# Fitting a nanobody to a winged helix protein

The target, a winged helix DNA-binding domain-containing protein: MSEDGFDLIIHAPNRLKICALLDSVERAEFGVVQERLGVSASVLSKHVGVLMDAGYVRQDKAVRDTRQRVWLLLTSAGREAYRGHVAALHEIVAQASEPAVGGGDA

The starting binder, a 123-residue nanobody: QLQLQESGPGLVKPSETLSLTCTVSGGSVSGDSYLWSWIRQPPGKGLEWIGHILGLGFIYYNPSLENRVTISVDTSKNQFSLKLSSVTAADTAVYYCARLDIPEGTSENSVYRGQGTLVTVSS

The site spanned target helices and adjoining loops. The binder's CDR1 and CDR2 faced target residues around P13, K17 and L21, its CDR3 lay across target H11 to L16 and reached L89, and its framework met target H90, V93 and A94. Numbering is sequential along each chain and follows no antibody scheme.

All structures and outcomes described here were computed, not measured.

## F to W at position 58, R to H at position 99

Against the starting design, this variant likely lost on binding. The larger W58 reached target R36 and L37 but left A20. The binder shifted, breaking its D32 salt bridge to target K17 and its H52 hydrogen bond to target H90. Position 99 made no steady contact either way, though an indirect effect remained possible. Neither substitution was kept.

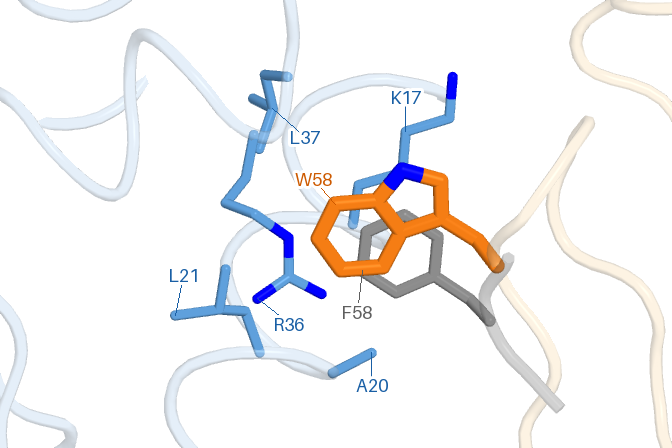
F to W at position 58 beside target K17, A20, L21, R36 and L37, with the old side chain gray, the new one orange and target residues blue. Here and below, any dashes link polar atoms that lie close in one sampled model; the description keeps to bonds found in a majority of the models.

## D to S at position 32, G to E at position 57

These substitutions were expected to strengthen the complex, and the variant became the current lead. Binder G57 had only grazed target R36, whereas E57 formed a salt bridge with it. Binder S32 held target K17 through a backbone hydrogen bond in place of the old salt bridge, and binder E104 lost its pairing with target R15. The new charge pair plausibly helped, but neither substitution was tested alone.

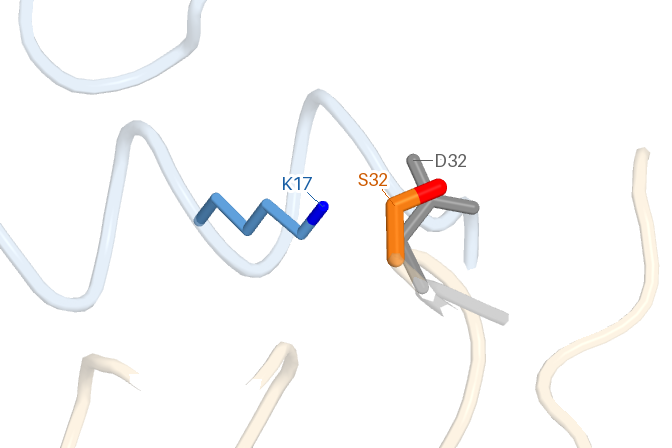
D to S at position 32 beside target K17.

## T to D at position 106

Predicted binding improved with this substitution, which was carried forward. Binder T106 had brushed target L8 and H11, while D106 made no steady contact at this stage, and neighbouring S107 loosened from target F6. The contacts did not explain the gain.

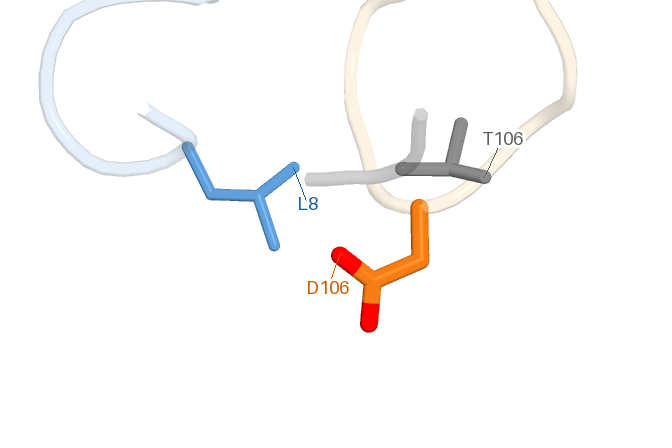
T to D at position 106 beside target L8.

## L to T at position 35, Y to K at position 60, P to E at position 103

Against the current lead, this combination was predicted to bind less well and was dropped. Binder Y60 had rested on target V86; K60 instead paired with target D23 but approached the positive R83, so repulsion may have offset attraction. Binder T35 lost a marginal contact with target L89, E103 moved from target H11 to P13, and binder N109 lost its hydrogen bond to H11.

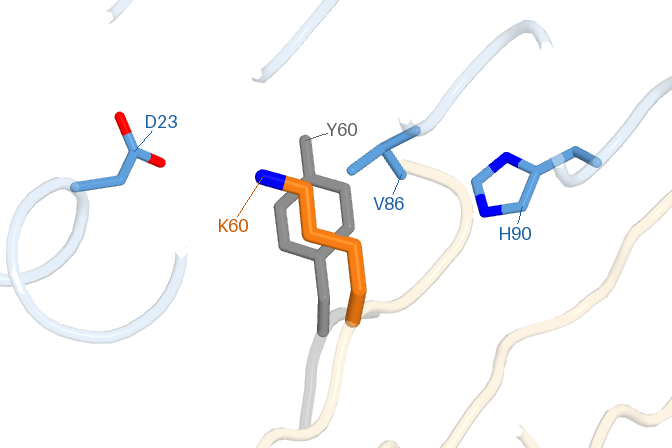
Y to K at position 60 beside target D23, V86 and H90.

## F to R at position 58

This substitution was expected to weaken the complex greatly and was not kept. The binder's aromatic ring had covered target K17, A20 and L21. Arginine retained only A20 among these, bridged to target D23 and came near target R83 as the pose shifted. A salt bridge beside a like charge was apparently a poor exchange for nonpolar packing.

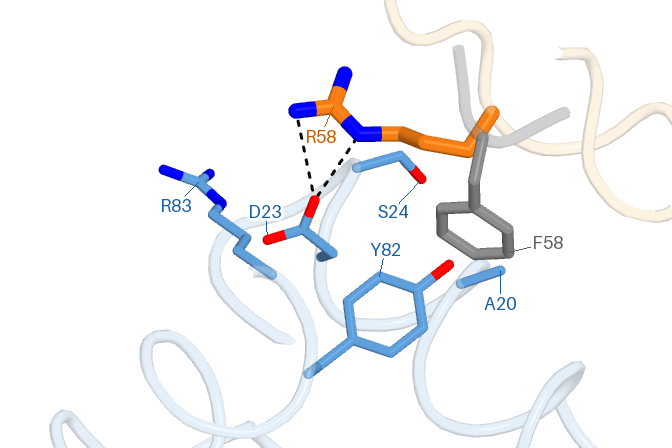
F to R at position 58 near target A20, D23 and R83, with the old binder laid onto the new pose.

## L to R at position 54, L to I at position 100

Predicted binding fell far below that of the current lead, which stood. Binder L54 had lain against target L16 and K17, and binder L100 against target L89 and V93. The variant could not be placed reliably, so its contacts were unknown. A positive charge near K17 or altered branching at position 100 could have disturbed the fit.

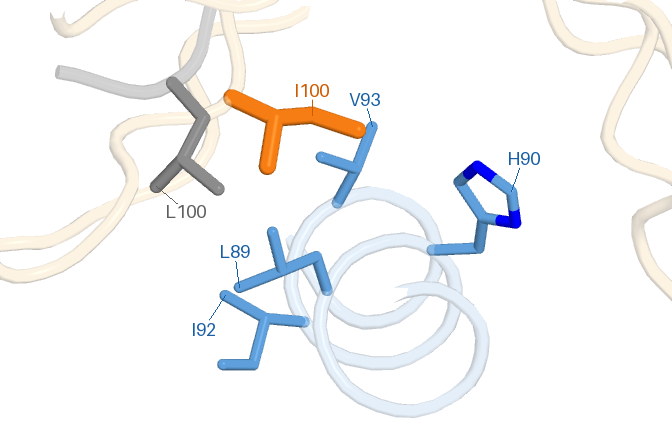
L to I at position 100 near target L89, H90, I92 and V93, with the variant laid onto the earlier design's pose.

## S to W at position 37, F to E at position 58, P to I at position 103

Against the current lead, this variant likely lost heavily on binding and was discarded. Binder W37 gained packing against target L89, H90 and V93, and E58 paired with target R36 but abandoned A20. Binder I103 scarcely reached target H11. The pose moved, costing hydrogen bonds to target K17 and H90. Such a shift had accompanied each replacement of F58, suggesting that its ring helped seat the binder.

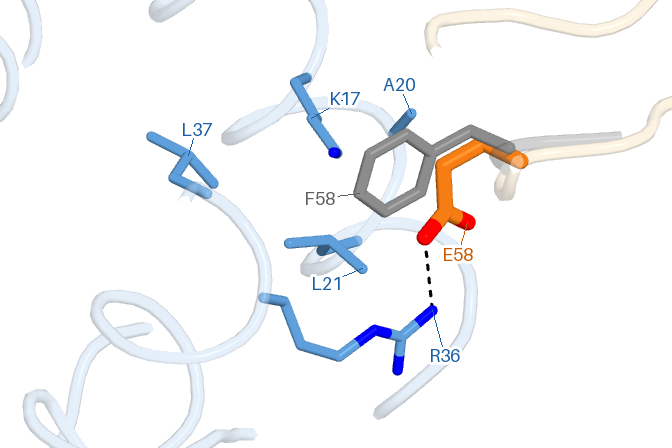
F to E at position 58 beside target K17, A20, L21 and R36.

## Y to K at position 60, P to T at position 103, N to P at position 109

Together these substitutions were expected to strengthen the complex, and all entered the current lead. Binder P109 traded a hydrogen bond to target H11 for nonpolar contact with F6 and I92. Binder L35 also settled against target L89, and L100 against target I92. Binder T103 only skimmed target H11, and K60 target D23 and V86. Because K60 had also appeared in a losing variant, the added hydrophobic packing seemed the likelier explanation, although the proline's introduction was not tested alone.

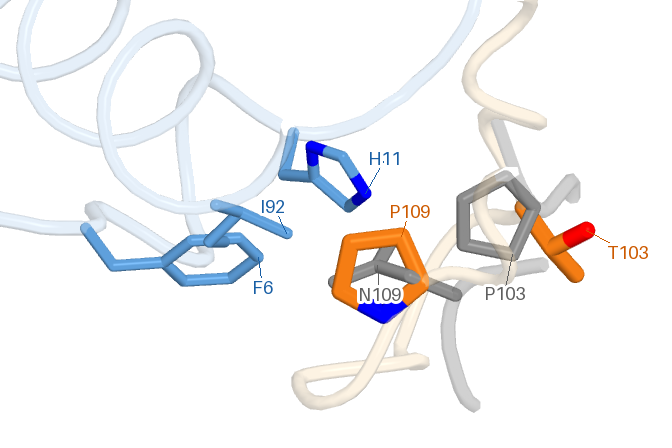
N to P at position 109 and P to T at position 103 beside target F6, H11 and I92.

## P to M at position 109

Predicted binding weakened, so proline stayed. Binder M109 kept target F6 and I92 and added H11, but the recently gained contacts of binder L35 and L100 disappeared. The compact, rigid proline may have supported a loop shape that let those leucines pack.

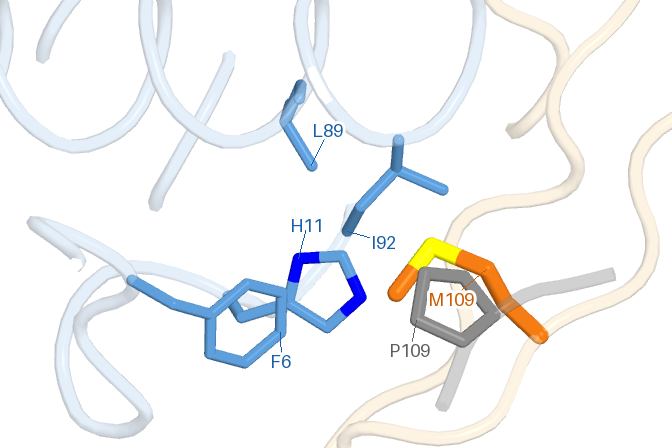
P to M at position 109 beside target F6, H11, L89 and I92.

## L to M at position 100, I to Y at position 102, S to Y at position 107

Against the current lead, this variant was predicted to bind far less well and was set aside. Binder M100 retained target L89, I92 and V93, Y102 retained target H11, A12, P13 and L16, and Y107 made fuller contact with target F6 and L8. These contacts left the large loss unexplained.

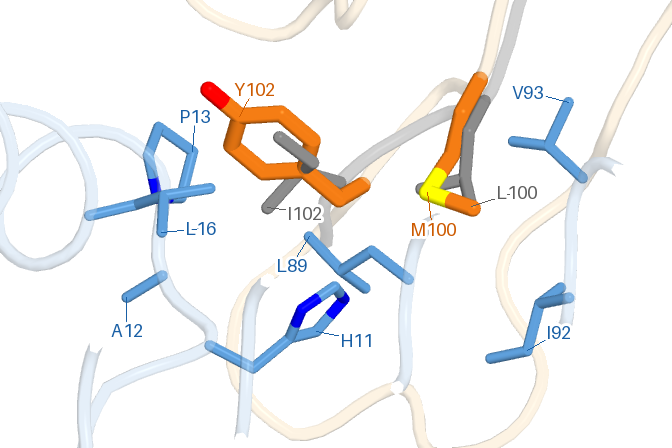
I to Y at position 102 and L to M at position 100 near target H11, P13, L16, L89 and V93.

## I to V at position 102, E to V at position 104, P to L at position 109

These substitutions were expected to weaken the complex sharply, and none was retained. The shorter binder V102 lost target A12, while V104 gave up A12 and the salt bridge to target R15 for a backbone hydrogen bond to H11. Binder L109 still met target F6 and I92, but, as with methionine, binder L35 and L100 lost packing. Binder K60 also neared target R83. Several costs may therefore have accumulated.

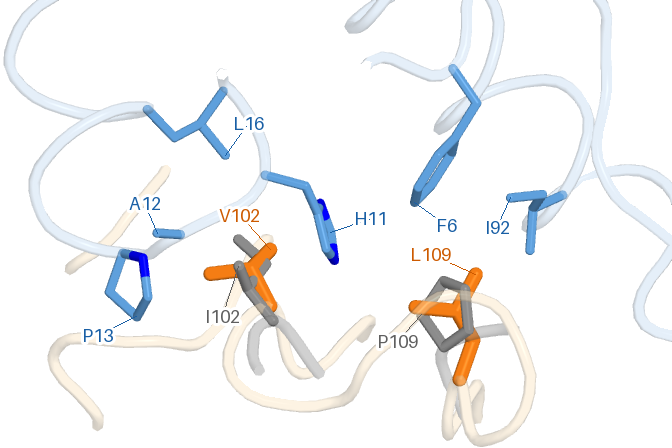
I to V at position 102 and P to L at position 109 near target F6, H11, A12, L16 and I92.

## S to N at position 33, G to Y at position 105

Computed binding declined, leaving the current lead in place. Binder N33 added a hydrogen bond to target K17, and Y105 spread over target H11, A12 and P13. However, binder L35, L100 and I102 lost target L89, I92 and A12, respectively. The new contacts seemingly came at the expense of more useful ones.

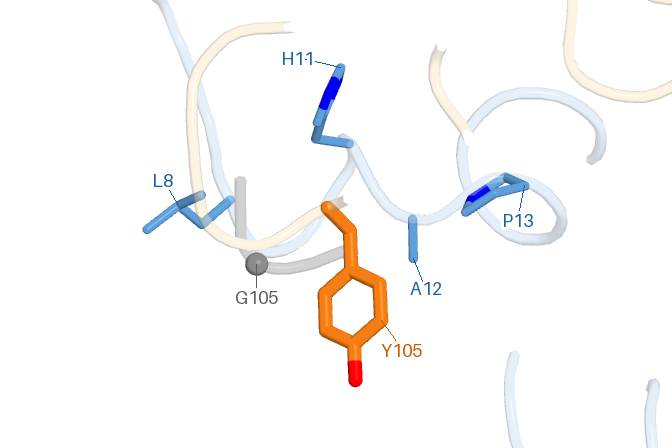
G to Y at position 105 beside target L8, H11, A12 and P13.

## S to G at position 33

Against the current lead, glycine likely lost on binding by a wide margin, and serine stayed. Binder S33 had rested against target P13, whereas G33 made no steady contact. Lost packing, perhaps compounded by a more flexible CDR1, could account for so large an effect from so small a side chain.

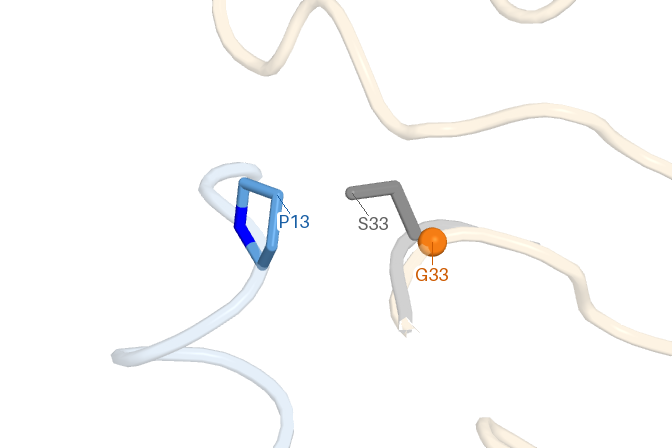
S to G at position 33 beside target P13.

## K to R at position 60, I to M at position 102

This pair was expected to weaken the complex and was not adopted. Binder R60 met target V86 and paired with D23, but again brought positive charge near target R83. Binder M102 kept target H11 and L16 while losing A12 and P13. Either change could have been responsible.

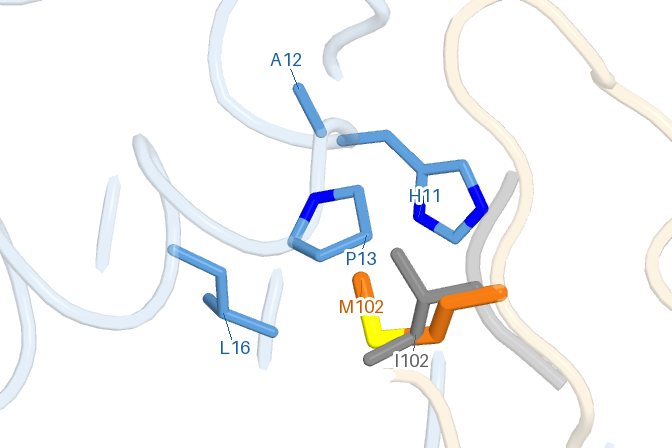
I to M at position 102 beside target H11, A12, P13 and L16.

## I to L at position 102, D to T at position 106

Predicted binding dropped steeply, and the current lead held. Binder L102 kept only target H11, and binder E104 lost target A12 and R15. Since leucine and isoleucine are isomers, the lost packing suggested a need for a particular shape. Binder T106 preserved the backbone hydrogen bond to H11 that D106 had by then acquired, but it reversed an earlier favorable substitution and may have shared the blame.

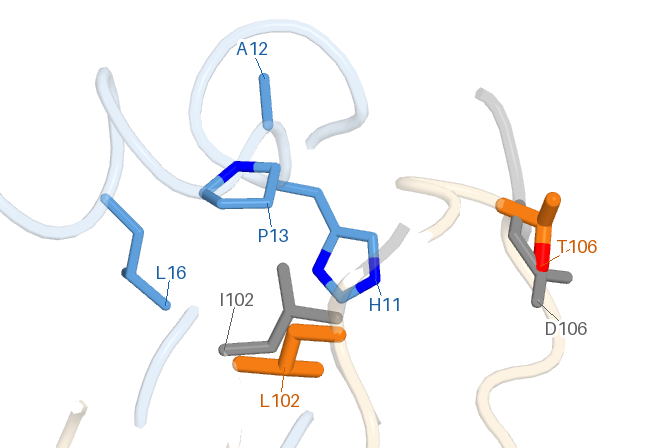
I to L at position 102 and D to T at position 106 near target H11, A12, P13 and L16.

## L to V at position 54, G to I at position 55

Against the current lead, this variant was predicted to lose on binding and was dropped. The shorter binder V54 no longer reached target L16 or K17. Binder I55 leaned on K17, but binder S32 lost its backbone hydrogen bond there. Bulk next door apparently did not replace leucine's reach.

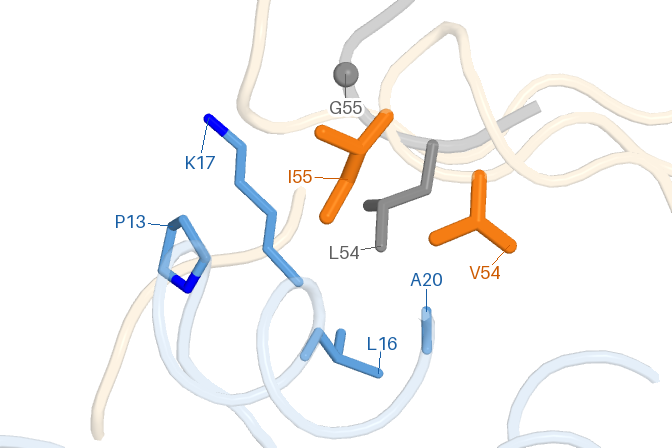
L to V at position 54 and G to I at position 55 near target P13, L16, K17 and A20.

## The final design and the target's preferences

The best design overall: QLQLQESGPGLVKPSETLSLTCTVSGGSVSGSSYLWSWIRQPPGKGLEWIGHILGLEFIKYNPSLENRVTISVDTSKNQFSLKLSSVTAADTAVYYCARLDITEGDSEPSVYRGQGTLVTVSS

It carried D to S at position 32, G to E at 57, Y to K at 60, P to T at 103, T to D at 106 and N to P at 109. Its interface was confidently modelled, and its predicted binding was far better than the starting design's.

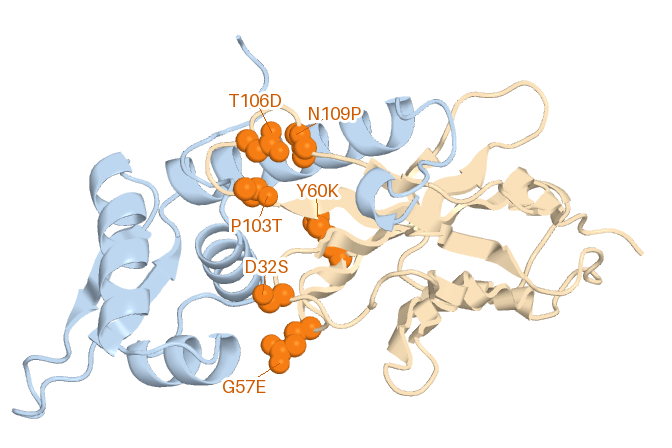
The final complex, with the target pale blue, the binder pale orange and side chains that differ from the start as orange spheres.

The predictions favored closely fitted nonpolar side chains on the binder: F58 against target K17, A20 and L21; L54 against target L16 and K17; I102 across target H11, A12, P13 and L16; and L35, L100 and P109 around target F6, L89, I92 and V93. Single substitutions supported aromatic F58, rigid P109, small S33 and acidic D106, whereas the evidence for L54, L100 and I102 came from combined changes.

Around this core, the favored design paired binder E57 and E104 with target R36 and R15, and binder W49 and H52 hydrogen-bonded to target H90. The predictions disfavored positive charge close to target R83, glycine at binder position 33, and variants that replaced F58 or I102 or added contacts at the cost of established packing.